Substitutions in a minibinder against an HTH hxlR-type domain-containing protein

The target is an HTH hxlR-type domain-containing protein from Pseudomonadota.

Target sequence: MGVIHTLGVYGRLRHADIGRRMHGVTQRMLTRTLKQLERDGLVRRYDLVEMPPRVEYELTEMGTELLIRMIPLWTWVVEKSAEFRLSREEYDSRPVEKNSWQA

Starting binder sequence: NDDDDEAGERLDPPLQAFARDIVIFYLKRKRREGNTDAVERPVARFLGAIAKLDRRLRRLVRRLRRAFRRGDKRRFHEAAKRILEVLQ

Backbone model:
């Protein structure tokens, strides 16, 4: 859901501007995602009548609601980060217990 | 003994970026639409979780929440700006 997050934070953006803010996303993947989100009513496309033509995207009201409902999921991830670190530290501190001899 | 707060203990960069972006999203929406309960509660819980990871953010989040409850817009924006500075 990187597109939803990016548009929520930065507002209406061009395709290139969205991609620039989403590290590790190819232009083709971004185009496919934007079309899917537009089809699902989460993103609105604007074809601006300019020379050269300009296309921009923004969240719909439903897309914004989805972003807001995602915030509790990110909260859960933050809360579990400390538990993950503690679990990892506990695991890494264990003596090498009898290695499993199964292959 | 809060050298962790002063020694600049930092959130992981991806988490810091998320926290910064959520604060920005909240401020933009709050200015445009005023108060909205749908945004206030989720954001408050998120900031609470972030505050547990960093004592500077804990103090600033408390200030932000207090200013919000009192309707003190000036102190609210000051606290938010300082939170963004920590998250830079």

All structures and binding changes here are computed rather than measured, and reflect how a predictive model judges each mutant's interface.

1. The starting binder is the first template. What happens when A49P puts a proline into its third helix? Result: The mutant is predicted to bind far more tightly, and it becomes the template. The binder's Ala49 touches only target Val78, whereas Pro49 lies against target Thr75, Val78 and Glu79. Elsewhere, binder Phe25 gains a contact with target Ile71, and binder Lys28 loses its hydrogen bond to the backbone of target Val9. Proline usually disturbs a helix, but here its compact ring may fit the target surface better, perhaps with a small adjustment in how the helices meet.

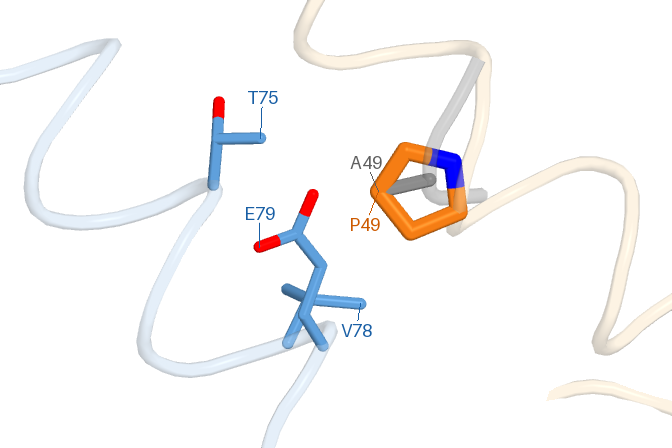
A49P beside target Thr75, Val78 and Glu79, with the old side chain in gray, the new one in orange and the target's residues in blue. In every panel, a dashed line is a polar contact in that particular model; the description keeps to bonds found in a majority of the models.

2. How does the template respond to F18V, which trades an aromatic ring in the second helix for a small branched side chain? Result: The predicted effect is strongly negative, and the template keeps Phe18. The ring rests against target His5 and Trp74, but with valine the model cannot place the binder reliably. Valine may be too short to reach these residues, and its branching next to the backbone is generally unfavorable in a helix.

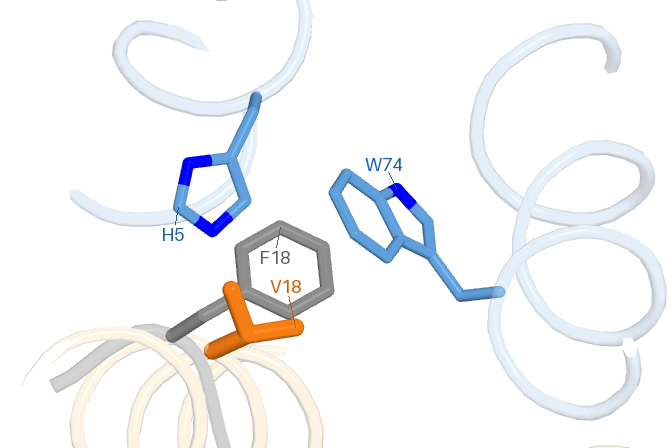
F18V, shown with target His5 and Trp74.

3. What does P42W, a much bulkier residue in the binder's third helix, do to the interface? Result: This mutant is expected to be a far weaker binder and is set aside. The binder's Pro42 sits against target Ile71, while the tryptophan mutant has no dependable bound arrangement. A plausible reading is that the two proteins approach too closely here to accommodate an indole ring.

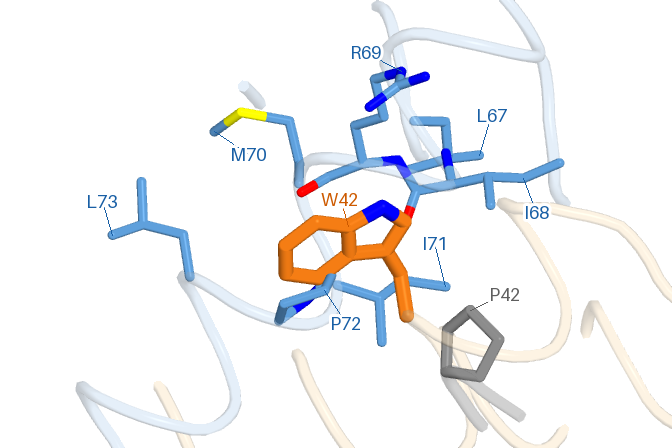
P42W laid onto the template's pose, with the target stretch from Leu67 to Leu73.

4. F46Y adds a hydroxyl to a ring in the binder's third helix. How does it fare? Result: The substitution is heavily disfavored by the calculation, so Phe46 stays. That ring covers target Ile71, Trp74 and Thr75, and the tyrosine mutant yields no trustworthy complex. The hydroxyl may crowd this largely nonpolar patch, or be buried there without a hydrogen-bonding partner.

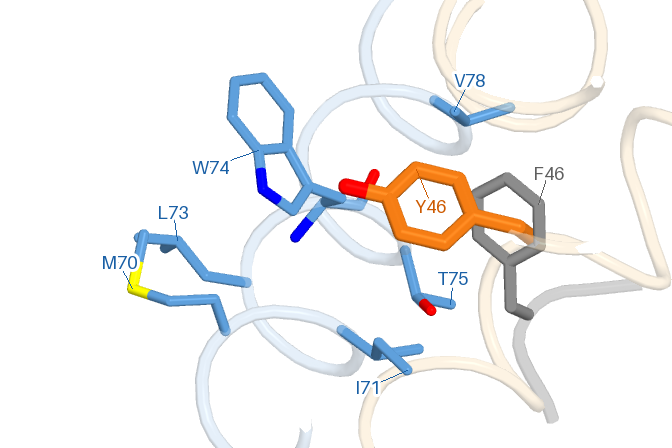
F46Y superimposed on the template's pose, near target residues including Ile71, Trp74, Thr75 and Val78.

5. What follows from K28R, which exchanges one positive side chain for another in the binder's second helix? Result: The substitution is predicted to be advantageous, and it joins A49P in the template. The binder's Lys28 lies along target Val9 and Tyr10, while Arg28 meets Tyr10 and the adjoining loop residue Gly11. Binder Leu15 also loses touch with target Val78. Since contacts mostly shift, they do not fully explain the gain, though arginine's broad, flat guanidinium group may suit the end of this target helix better than lysine's amine.

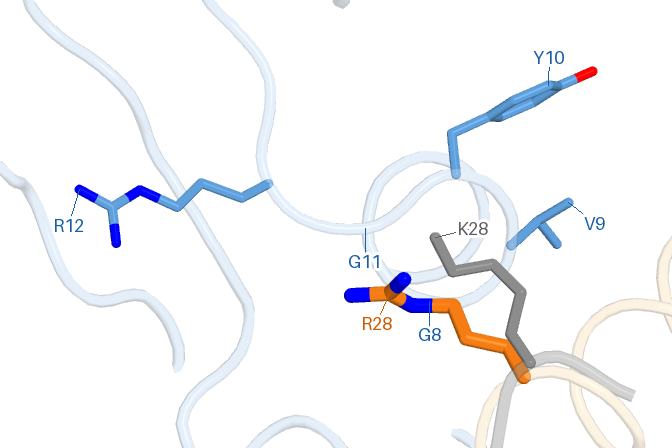
K28R alongside the target segment from Gly8 to Arg12.

6. What is the effect of F46T, which places a small polar residue in the binder's third helix? Result: The mutant is predicted to bind much more weakly and is not carried forward. The phenyl ring that spans target Ile71, Trp74 and Thr75 is gone, and the binder's position on the target becomes uncertain. Threonine probably offers too little nonpolar surface to replace it. Together with the tyrosine mutant, this suggests that the site is sensitive to both size and polarity.

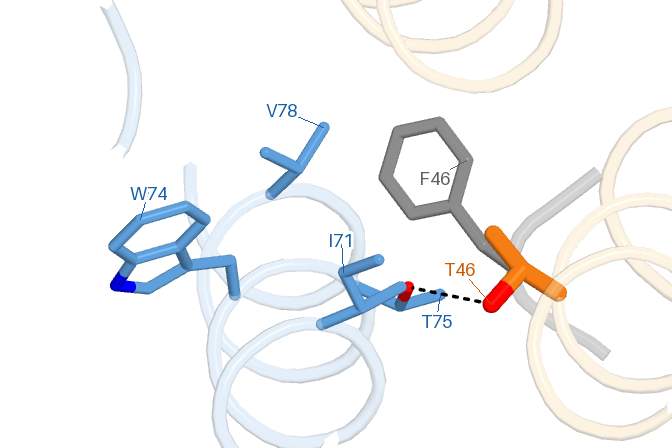
F46T with target Ile71, Trp74, Thr75 and Val78.

7. R29A trims a long, charged side chain in the binder's second helix to a methyl group. What is the outcome? Result: Predicted binding is essentially unchanged, and the template stays as it is. The binder's Arg29 touches target Thr64, whereas Ala29 makes no lasting contact with the target. Binder Phe18 meanwhile picks up target Met1. The arginine appears to contribute little, or its loss is offset by that new contact.

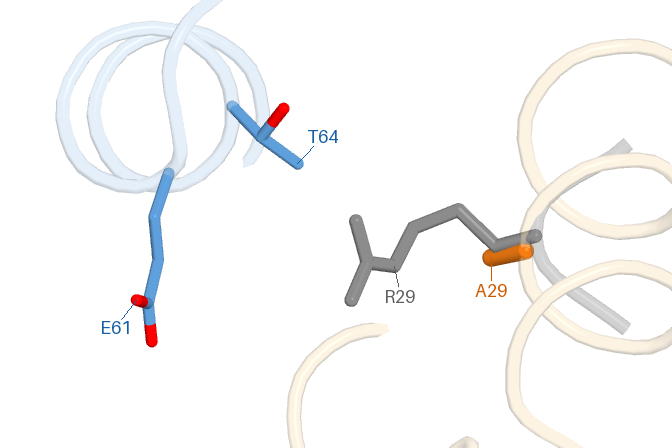
R29A near target Glu61 and Thr64.

8. How does R29Y, an aromatic residue at the same position, compare with the template? Result: The calculation favors this mutant, which becomes the template and carries A49P, K28R and R29Y. The binder's Tyr29 keeps the contact with target Thr64 and adds target Ile68. Its neighbor Arg28 gains target Val9 and gives up target Gly11. The ring probably covers the nonpolar side chain of Ile68 better than either a flexible arginine or a short alanine. A position that is indifferent to alanine can therefore still have something to offer.

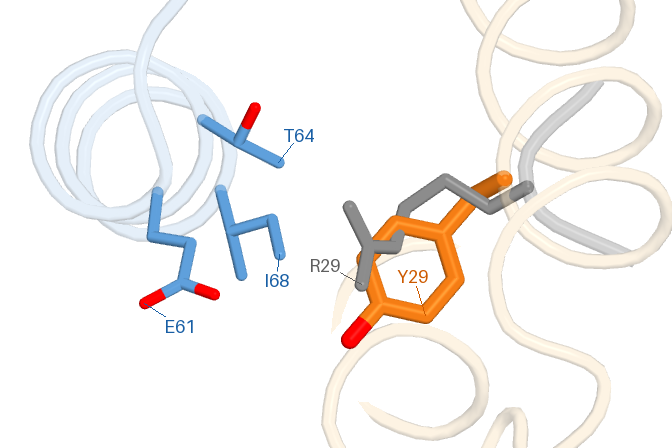
R29Y with target Glu61, Thr64 and Ile68.

9. What comes of R45N, which replaces a positive charge in the binder's third helix with a shorter, neutral amide? Result: The substitution is predicted to be tolerated, with no clear gain, and is not adopted. Both arginine and asparagine only graze target Thr75, which may be why their chemistry matters so little. Binder Arg28 loses its contact with target Val9 at no evident cost.

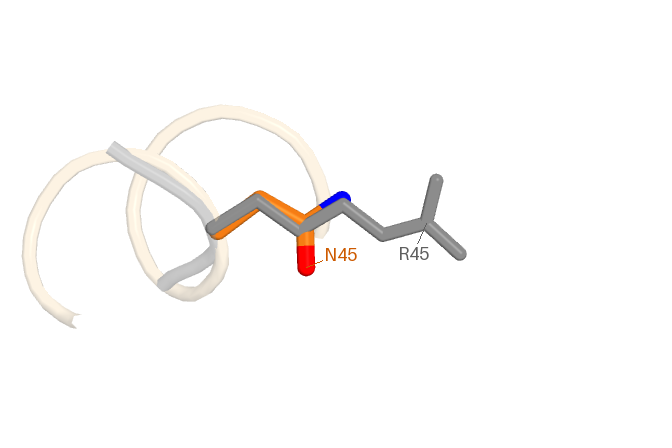
R45N, with no target residue near enough to be drawn.

10. A38E introduces a negative charge into the loop before the binder's third helix. Does predicted binding change? Result: The predicted effect is neutral, and the template retains Ala38. Alanine and glutamate alike just brush target Ile68, and no other contacts change. At the rim of the interface, the carboxylate can presumably remain in water.

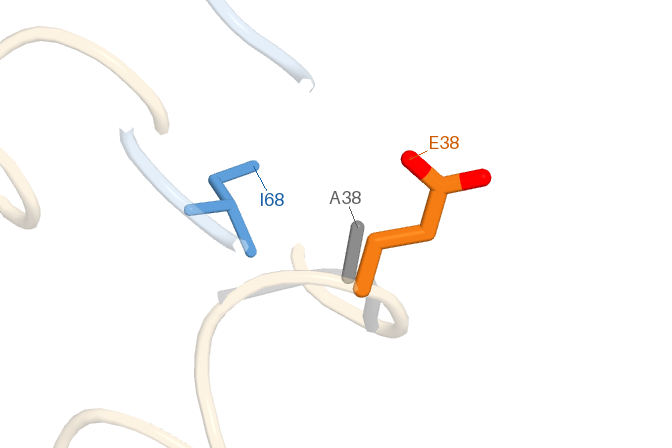
A38E and target Ile68.

11. What happens with F18L, which makes this second-helix residue of the binder aliphatic? Result: The mutant is expected to bind about as well as the template, which is kept. Where binder Phe18 meets target His5 and Trp74, Leu18 meets only Trp74, and binder Phe46 gains target Val78. An aromatic ring thus seems dispensable here. Leucine's longer reach and greater ease in a helix may explain why it differs from valine, although valine was tested on an earlier template.

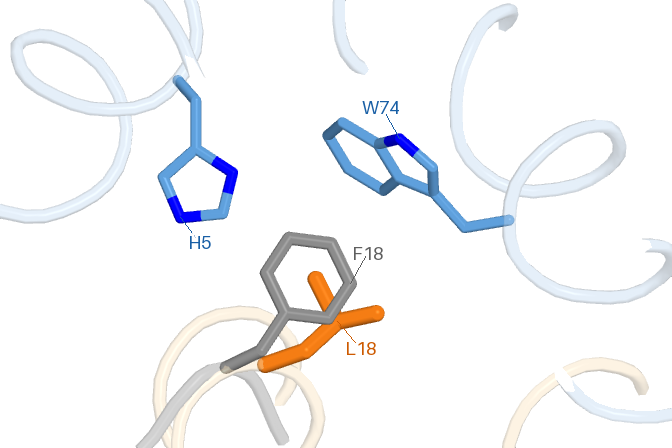
F18L next to target His5 and Trp74.

12. How does the calculation treat V43Q, a longer and more polar side chain in the binder's third helix? Result: The substitution is predicted to be severely damaging, so Val43 remains. The valine makes only glancing contact with target Ile71, yet the glutamine mutant cannot be positioned with any certainty. So slight a contact does not explain the loss. Valine may help hold the binder's own helices together, a role for which a polar amide is poorly suited.

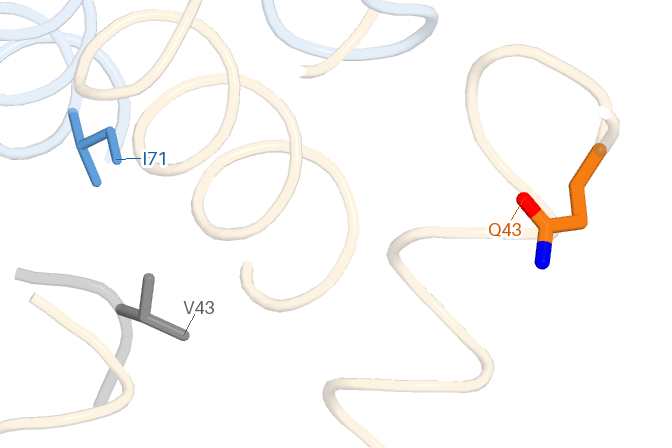
V43Q placed on the template's pose, with target Ile71.

13. I50V shortens a nonpolar side chain in the binder's third helix by one carbon. What does that do? Result: The calculation shows no real preference, and Ile50 is retained. Isoleucine rests on target Val78, which valine scarcely reaches. Binder Leu15 comes into contact with that same target residue and may compensate, while binder Arg28 parts from target Val9.

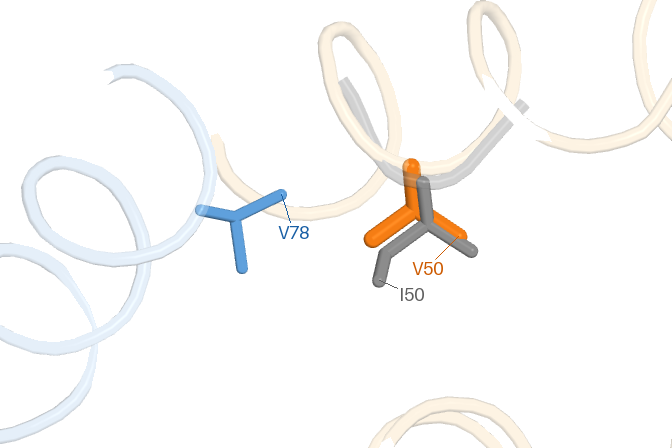
I50V beside target Val78.

14. What is the consequence of F18E, an acid in place of the ring in the binder's second helix? Result: Predicted binding stays about level, and the template is unchanged. Phenylalanine's packing against target His5 and Trp74 gives way to a hydrogen bond from Glu18 to His5. Binder Asp21 loses its own hydrogen bond to that histidine, and binder Arg28 loses target Val9. The interactions appear to trade off evenly. Like leucine and phenylalanine, glutamate is longer than valine and unbranched at the beta carbon, so shape may matter more here than hydrophobicity.

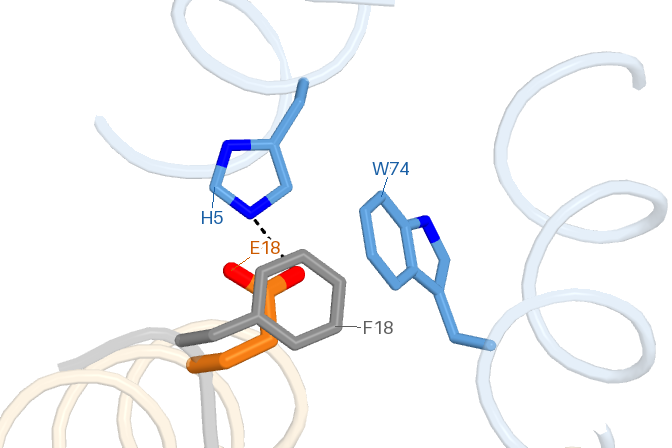
F18E with target His5 and Trp74.

15. R28M keeps a long side chain in the binder's second helix but removes its charge. How does this mutant fare? Result: It is expected to be a much weaker binder, and Arg28 stays. The arginine lies against target Val9 and Tyr10, whereas methionine only skims those residues and target Gly8. The changes spread, as binder Phe18 exchanges target His5 for Met1 and binder Ile22 loses target Ile71. Because lysine and arginine both make firm contact here, a positive, hydrogen-bonding tip may help seat the helix, although the contacts reveal no charged partner.

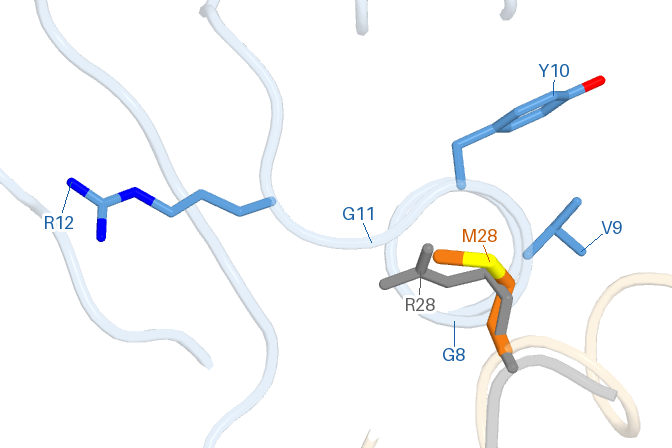
R28M alongside target Gly8, Val9, Tyr10, Gly11 and Arg12.

16. What does L47M, an exchange of similarly sized nonpolar residues in the binder's third helix, bring about? Result: The predicted effect is negligible, and the template keeps Leu47. Neither side chain engages the target consistently, and the other contacts are unaltered. Methionine can probably fill whatever role leucine has within the binder.

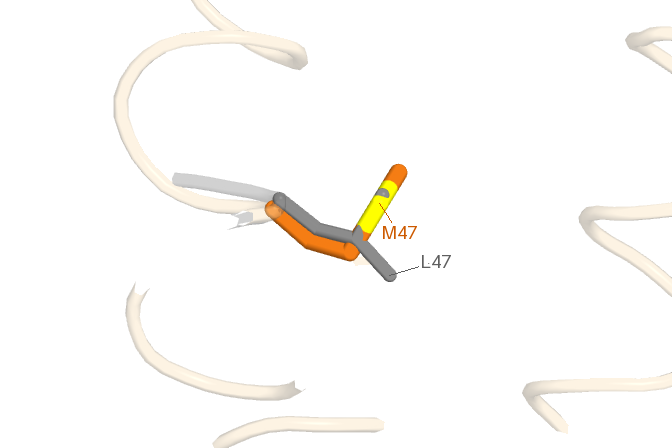
L47M, with no target residue within drawing range.

17. How does F46V, a smaller but still nonpolar residue in the binder's third helix, compare with the template? Result: The mutant is predicted to bind far more weakly and is dropped. The binder's Val46 still touches target Ile71 and Thr75 but, unlike phenylalanine, misses Trp74. Binder Phe18, Arg28 and Pro49 also lose target His5, Val9 and Thr75, respectively. With tyrosine and threonine likewise disfavored, the likely requirement is a ring that reaches across the patch without adding a polar group.

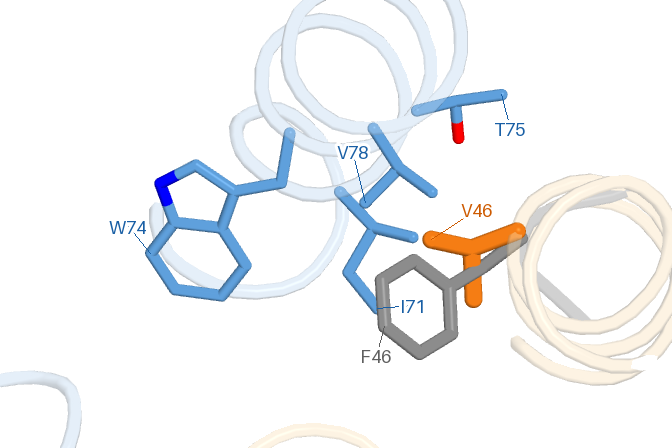
F46V amid target Ile71, Trp74, Thr75 and Val78.

The best design overall is mutant 8, which combines A49P, K28R and R29Y. It is predicted to bind far more tightly than the starting binder, and its interface is modelled with confidence.

Final binder sequence: NDDDDEAGERLDPPLQAFARDIVIFYLRYKRREGNTDAVERPVARFLGPIAKLDRRLRRLVRRLRRAFRRGDKRRFHEAAKRILEVLQ

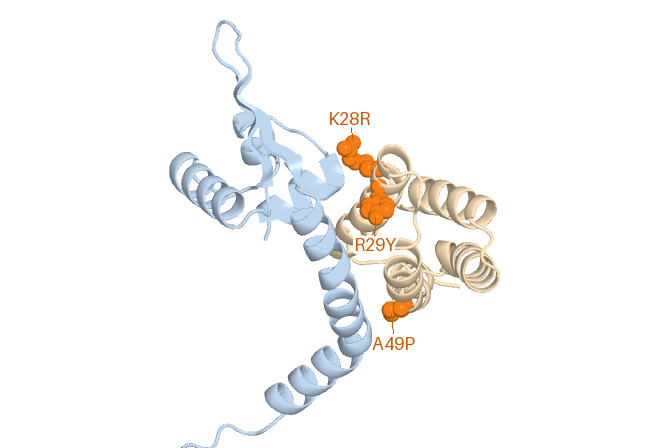
The whole final complex, with the target in pale blue, the binder in pale orange and the side chains from A49P, K28R and R29Y as orange spheres.

The predictions favor a binder that lays two helices across a mostly nonpolar target surface. On the binder's third helix, they call for phenylalanine at position 46, covering target Ile71, Trp74 and Thr75. They also favor compact prolines on either side of it, at position 42 against target Ile71 and at position 49 against target Thr75, Val78 and Glu79. On the second helix, they prefer arginine at position 28, beside target Val9 and Tyr10, and tyrosine at position 29, over target Thr64 and Ile68. Binder Phe25 sits among target Gly8, Thr64, Leu67, Ile68 and Ile71, with further packing from binder Ile22, Ile24 and Val39 and a hydrogen bond from binder Asp21 to target His5, though no mutant tests these positions.

The predictions leave some freedom at binder position 18, which accepts phenylalanine, leucine or glutamate, and are indifferent to the substitutions tried at positions 38, 45, 47 and 50. They argue against a smaller or hydroxyl-bearing residue at 46, the bulk of tryptophan at 42, polar glutamine at 43, uncharged methionine at 28 and short, branched valine at 18.